Designing a nanobody against a periplasmic mercury ion-binding protein

The target is the periplasmic mercury ion-binding protein of Psychromonas: MKKIFIILSLLMMANISLAAEQTVSLNVPTMTCPVCPFTVEKALKGVDGVISADVSFVGKMAKVTFDDQKITAAALTAATKNAGYPSTLKN

The starting nanobody, numbered sequentially along its chain: QVQLVESGGGLVQAGGSLRLSCAASGRTFSDYAVGWFRQAPGKERESVAAIDWDGGGPHYADSVKGRFTISRDNSKNTVYLQMNSLKPEDTAVYYCAADAVESEDSSKAYYYWGQGTQVTVSS

Predicted starting complex, target first:
């Protein structure tokens, strides 16, 4: 009885994870130094639920893929702001 | 004003090594953060490595960690990128850039870019 219930719970979690990824772009206009993109990348990758962060120094932006069951885009803008790099979602 | 000149690029076989140099004229690098960037054909220019003006860092892109080392020699006003275990994927024009801080107002920060040096890694 308990073993069957555990197996069903794992199957439901696996199905949910297939639909969970979202990718957004953040504008990060204050990345004005050669070190800045590494600081932004570290801040974003430090958020639990972030899968990848691709930071463009020239474009002043970050493209972030995350588990939208764990976090929202607000967690991403908060992370960059707390690192000293306020950001906004790109429309 | 600062002028940046990259050198040390060339053709190298996979697994080989190159050392790039970024020489500055005018002011010394002790006042600047310096970074290396690269641009492969058809791709956006990307960050490779950087070192802060006070020696903070160094920082590396994940794709080059353990293979590349950034360093600087303030007596020669030069920043180096030692590139080991080169891969064909490292083929690009490499640029150095320096942040010129004229004031604490970040809205007026300048970048100085070098002209670039070609690195080609054959398989």
């Amino acid at each position: 009885m308990k073993k069957i219930f555990i197996i069903l719970s794992l199957l439901m979690m696996a199905n949910i994870s297939l639909a969970a990824e979202q990718t957004v772009s953040l504008n990060v206009p204050t990345m004005t130094c050669p070190v800045c993109p590494f600081t932004v990348e570290k801040a974003l990758k430090g958020v639990d639920g972030v899968i990848s962060a691709d930071v463009s120094f020239v474009g002043k932006m970050a493209k972030v893929t995350f588990d939208d069951q764990k976090i929202t885009a607000a967690a991403l803008t908060a992370a960059t702001k707390n690192a000293g790099y306020p950001s906004t979602l790109k429309n | 004003q600062v002028q940046l000149v990259e050198s040390g690029g060339g053709l190298v076989q996979a697994g080989g090594s190159l050392r790039l140099s970024c020489a500055a004229s005018g002011r010394t690098f002790s006042d600047y953060a310096v970074g290396w960037f690269r641009q492969a054909p058809g791709k956006e220019r990307e960050s490779v490595a950087a070192i802060d003006w006070d020696g903070g860092g160094p920082h590396y892109a994940d794709s080059v960690k353990g293979r590349f080392t950034i360093s600087r020699d303030n007596s020669k006003n030069t920043v180096y990128l030692q590139m080991n275990s080169l891969k064909p994927e490292d083929t690009a024009v490499y640029y150095c850039a320096a942040d010129a801080v004229e004031s604490e107002d970040s809205s007026k920060a300048y970048y100085y870019w070098g002209q670039g040096t070609q690195v080609t890694v054959s398989s």

Nothing here is measured: every structure and every effect on binding is a model's prediction.

The first candidate carries D52N+G56S in the binder's CDR2. D52 lies against target V35, while G56 makes no lasting contact. With these mutations, the binder is predicted to underperform its parent, the best design so far. It has no reliable pose, and either mutation could be responsible.

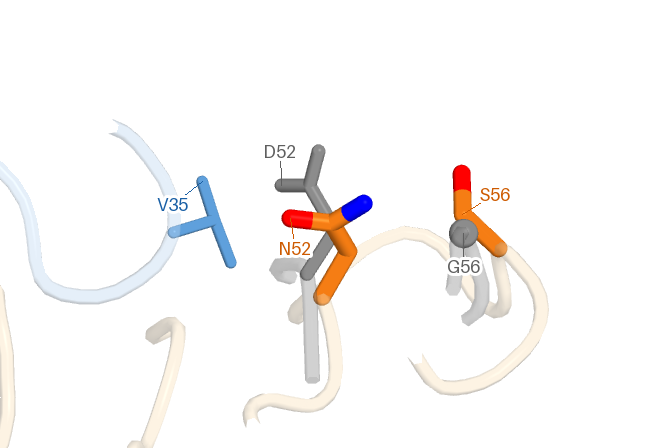
D52N+G56S near target V35, with old side chains gray, new ones orange and target residues blue. These views use one predicted model apiece and draw its polar contacts as dashes; some don't hold up in repeat predictions, and the text doesn't count them.

H59M replaces a CDR2 histidine that rests on target V35 and F38. Upon this mutation, the modelled complex forms less readily, and its pose is uncertain. A flexible methionine may fit these nonpolar residues less well than a flat ring.

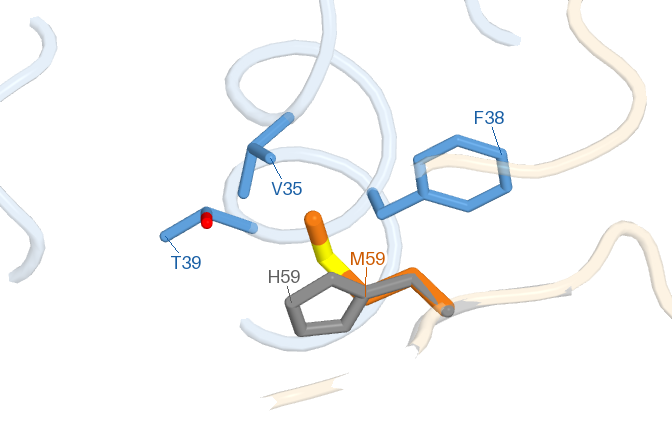
H59M overlaid on the parent's pose, with target V35, F38 and T39.

H59I+A98W changes the same histidine along with A98 in CDR3, which grazes target P34. The predicted outcome is a loss of binding, with no settled pose. Removing the ring could hurt, as could crowding from tryptophan.

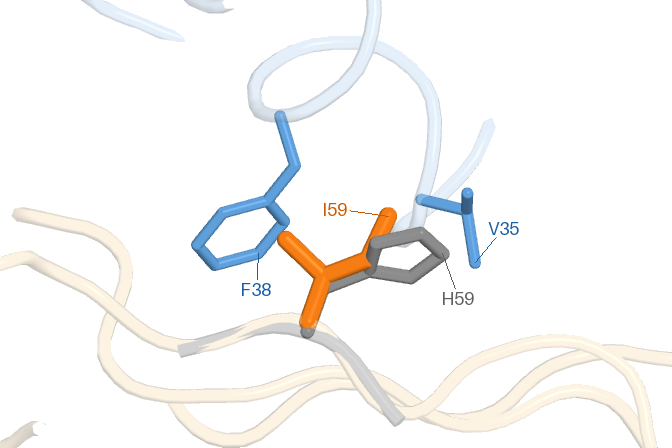
H59I overlaid on the parent's pose, with target V35 and F38.

D52E+D99N alters two aspartates: D52, against target V35, and D99 in CDR3, against target C33 and P34. The binder is expected to match the parent, which stays. Both new residues keep these contacts, and N99 adds a hydrogen bond to the backbone of target T32. An extra bond evidently need not bring a net gain.

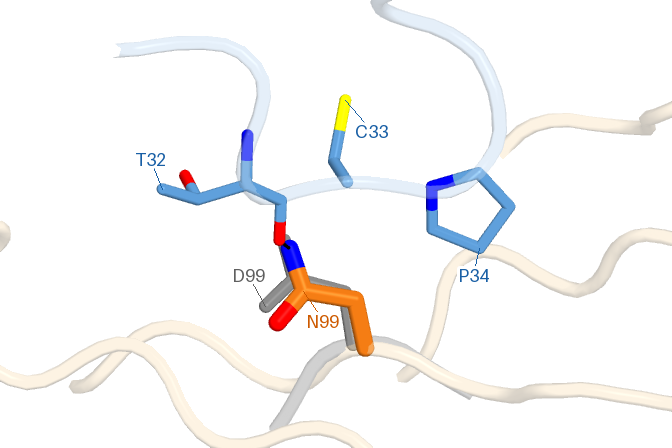
D99N with target T32, C33 and P34.

A98P+Y111N pairs a mutation at the edge of target P34 with one at a well-connected CDR3 tyrosine. Y111 touches target T32, C33, P34 and F57 and hydrogen-bonds to the backbone of the first two. The complex is predicted to form less readily, and no dependable pose emerges. Asparagine offers little nonpolar surface, and proline may distort the base of the loop.

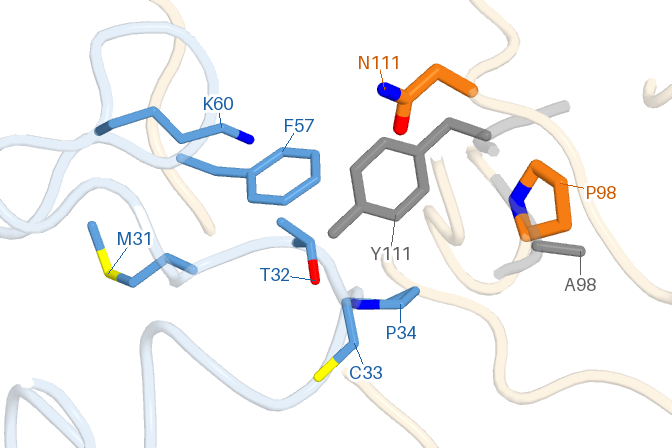
A98P+Y111N with target M31, T32, C33, P34, F57 and K60.

D99E lengthens the acidic side chain lying on target C33 and P34. The computed outcome is no real change in binding, so the parent stands. E99 touches only C33, suggesting that contact with P34 matters little from this position.

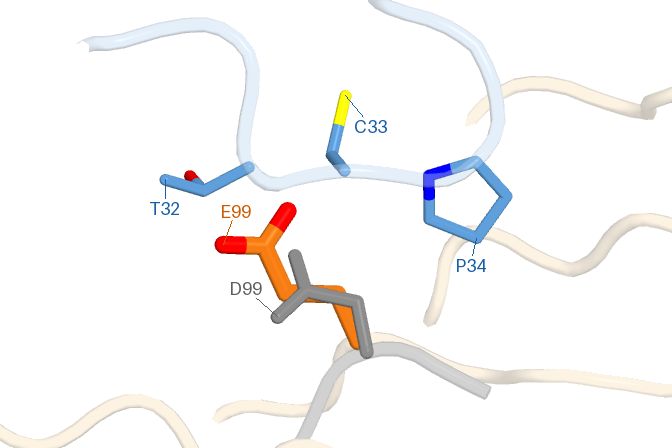
D99E with target T32, C33 and P34.

A33G+A98P replaces two alanines. A33 in CDR1 brushes target P34 and V35, and A98 brushes P34. In the model, this binder falls short of the parent and cannot be placed with confidence. Glycine loosens a backbone and proline constrains it, so loop shape may be the cause.

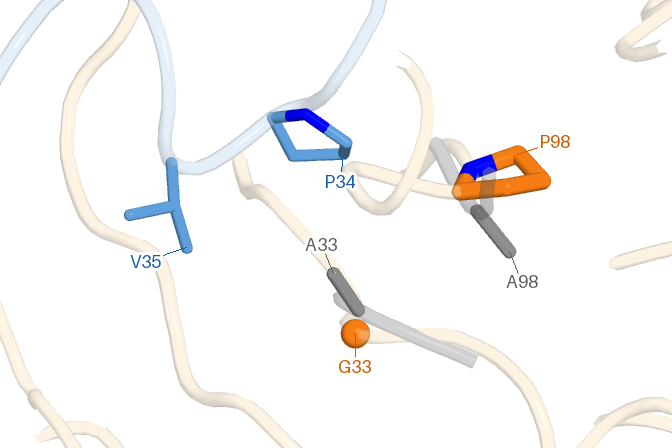
A33G+A98P overlaid on the parent's pose, with target P34 and V35.

H59R puts a long, positive side chain where histidine meets target V35 and F38. The predicted complex forms less readily, again without a reliable pose. Arginine, methionine and isoleucine all lack histidine's ring, so its shape plausibly suits this patch.

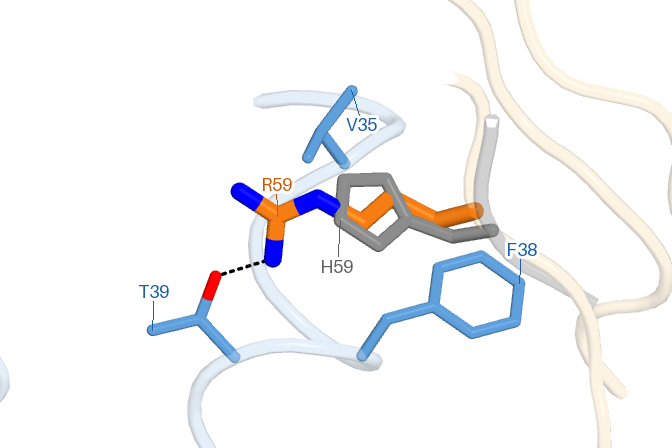
H59R with target V35, F38 and T39.

W53Y+P58T changes two CDR2 residues that have no persistent contact with the target. The result is a computed loss of binding and an uncertain pose. The contacts do not explain this, though the original residues may support the loop.

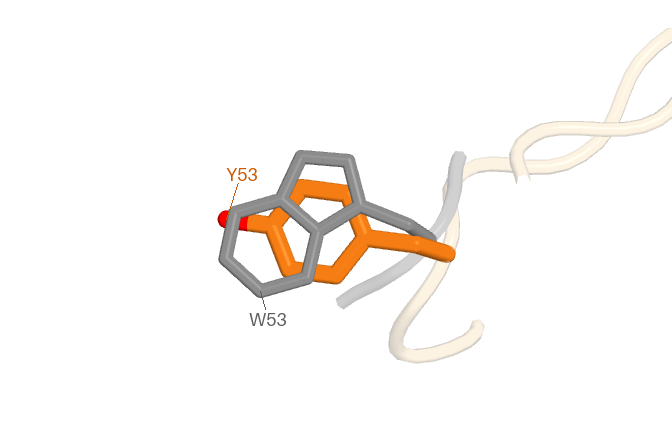
W53Y overlaid on the parent's pose, with no target residue near enough to draw.

A33S+D99N makes two small changes, one where A33 skims target P34 and V35, the other where D99 meets target C33 and P34. This binder is predicted to outbind the parent and becomes the new parent. S33 lightly touches target C33, P34 and V35, while N99 keeps C33 and hydrogen-bonds to the target's T32 backbone. Small, neutral polar groups may suit this loop of the target. D99N brought no gain alongside D52E, however, and neither mutation is tried alone.

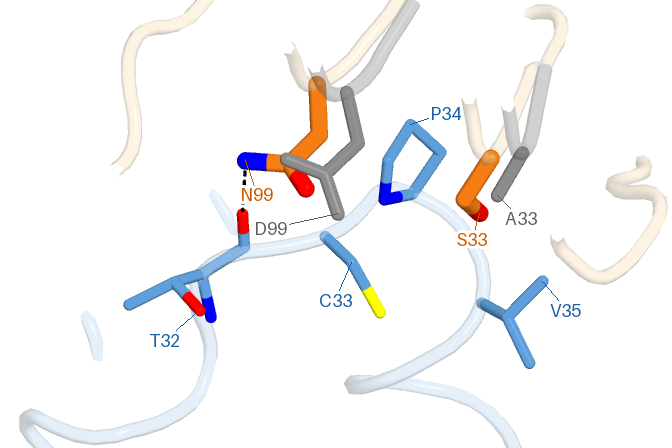
A33S+D99N with target T32, C33, P34 and V35.

Y111L replaces the tyrosine, which in the new parent touches only target F57. The modelled complex forms more readily, and the mutation is carried forward. L111 contacts both P34 and F57, so a compact hydrophobic side chain probably fits these two rings better. Elsewhere, binder E44 regains a hydrogen bond to target S56 and touches target V58, and binder H59 hydrogen-bonds to target K42.

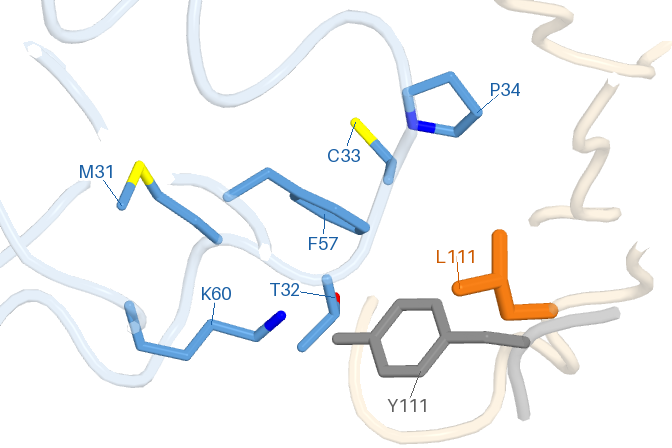
Y111L with target M31, T32, C33, P34, F57 and K60.

D52Y+Y110I changes the aspartate on target V35 and a CDR3 tyrosine with no stable target contact. The predicted outcome is a gain in binding, and this candidate becomes the parent. Y52 still rests on V35, and I110 makes no steady contact. Binder S33 now presses on V35 and hydrogen-bonds to its backbone. An aromatic ring may be a better neighbor for valine than a carboxylate, but the two mutations cannot be separated.

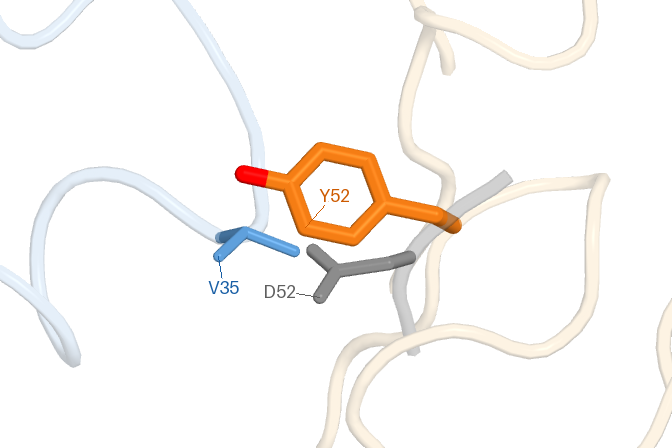
D52Y with target V35.

G35S+L111N changes G35 in CDR1, which just reaches target P34, and the leucine lying on target P34 and F57. The binder is expected to fall far below the parent, and it has no trustworthy pose. As in the earlier candidate with N111, a polar amide may be a poor partner for this nonpolar patch. Serine may also crowd P34.

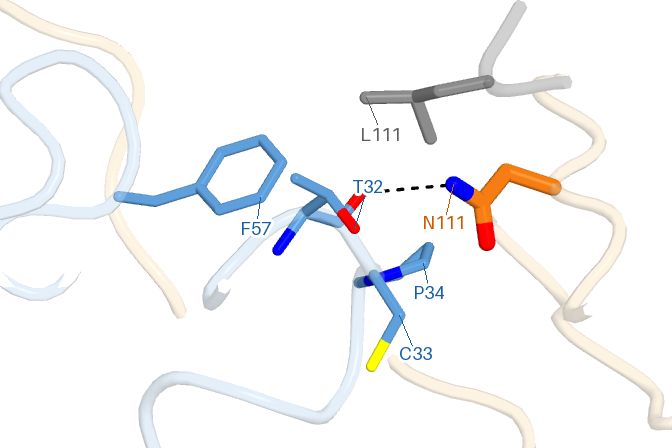
L111N with target T32, C33, P34 and F57.

G35L+L111I puts hydrophobic replacements at the same sites, beside target P34 and F57. The complex is predicted to form far less readily, with no clear pose. Isoleucine keeps leucine's nonpolar character but branches closer to the backbone, and leucine at 35 adds considerable bulk. Either could spoil the fit.

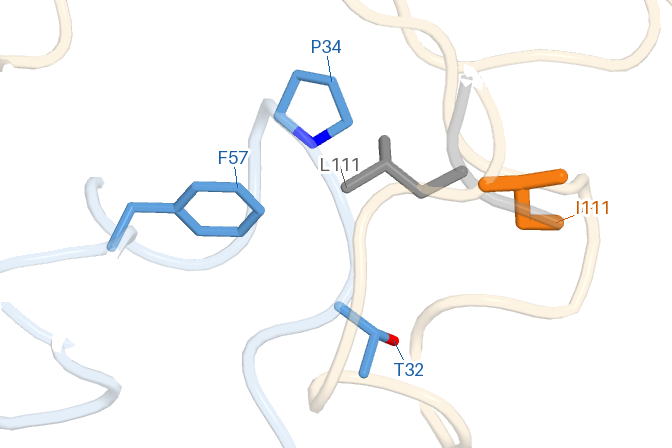
L111I overlaid on the parent's pose, with target T32, P34 and F57.

I51Y+N99Y introduces two tyrosines. I51 in CDR2 grazes target V35, while N99 touches target C33 and hydrogen-bonds to the T32 backbone. The computed outcome is a large loss of binding. Y51 still grazes V35, and Y99 touches T32 and C33 and hydrogen-bonds to T32, but binder S33 loses its packing against target V35. The added bulk may disturb the neighboring fit.

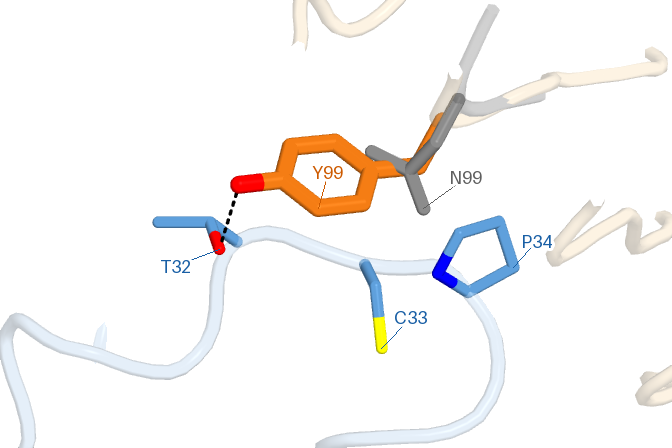
N99Y with target T32, C33 and P34.

V34L+G35I enlarges two adjacent CDR1 residues, both in light contact with target P34. This binder is predicted to do far worse than the parent and finds no convincing pose. Every candidate that replaces G35 fares badly, which suggests there is little room here, although each also carries another mutation.

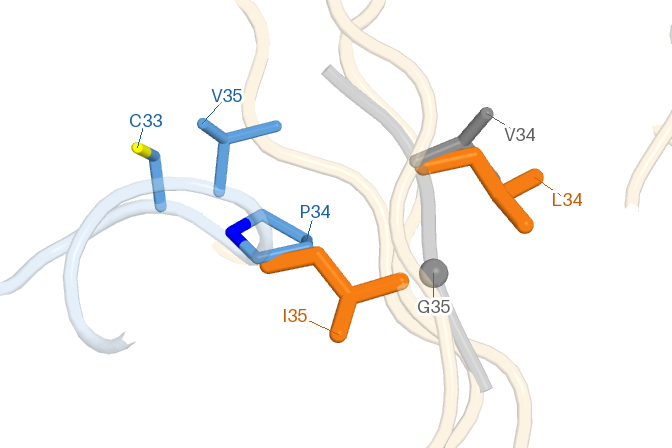
V34L+G35I overlaid on the parent's pose, with target C33, P34 and V35.

The best design overall carries A33S+D52Y+D99N+Y110I+Y111L. It is predicted to bind far better than the starting nanobody, and its interface is modelled with confidence.

Its sequence: QVQLVESGGGLVQAGGSLRLSCAASGRTFSDYSVGWFRQAPGKERESVAAIYWDGGGPHYADSVKGRFTISRDNSKNTVYLQMNSLKPEDTAVYYCAANAVESEDSSKAILYWGQGTQVTVSS

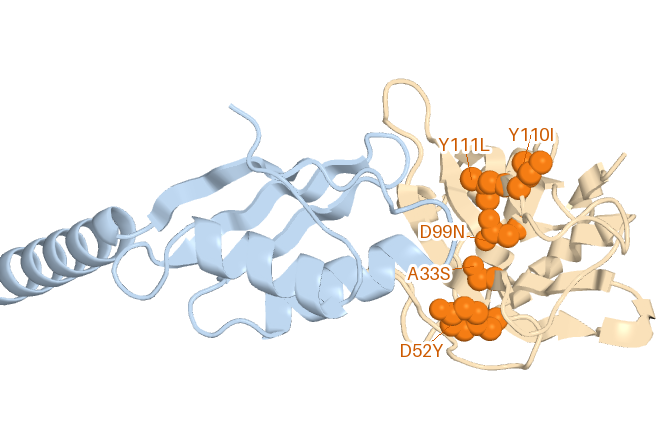
The final complex, with the target pale blue, the binder pale orange and the mutated side chains as orange spheres.

The predictions favor a binder that closely covers the target's nonpolar P34, V35, F38 and F57. Binder F37 and L111 meet P34 and F57, with W113 also on F57. Leucine at 111 has the clearest support, since its gain comes from a single mutation. Binder A50 touches P34, V35 and F38, S47 touches F38, and Y52 touches V35. Histidine at 59, over V35 and F38, is preferred to every replacement tried.

Around this core, the favored design uses small, neutral polar residues to hydrogen-bond with the target's backbone: S33 to V35 and N99 to T32. In the binder's framework, E44 hydrogen-bonds to target S56, and D62 forms a salt bridge with target K45 despite lying near the like-charged E41.

The predictions argue against replacing H59 and, less firmly because the mutations come in pairs, against any side chain at 35, proline or tryptophan at 98, asparagine at 111 and tyrosines at both 51 and 99. They also counsel care with W53 and P58, which may matter without steadily touching the target.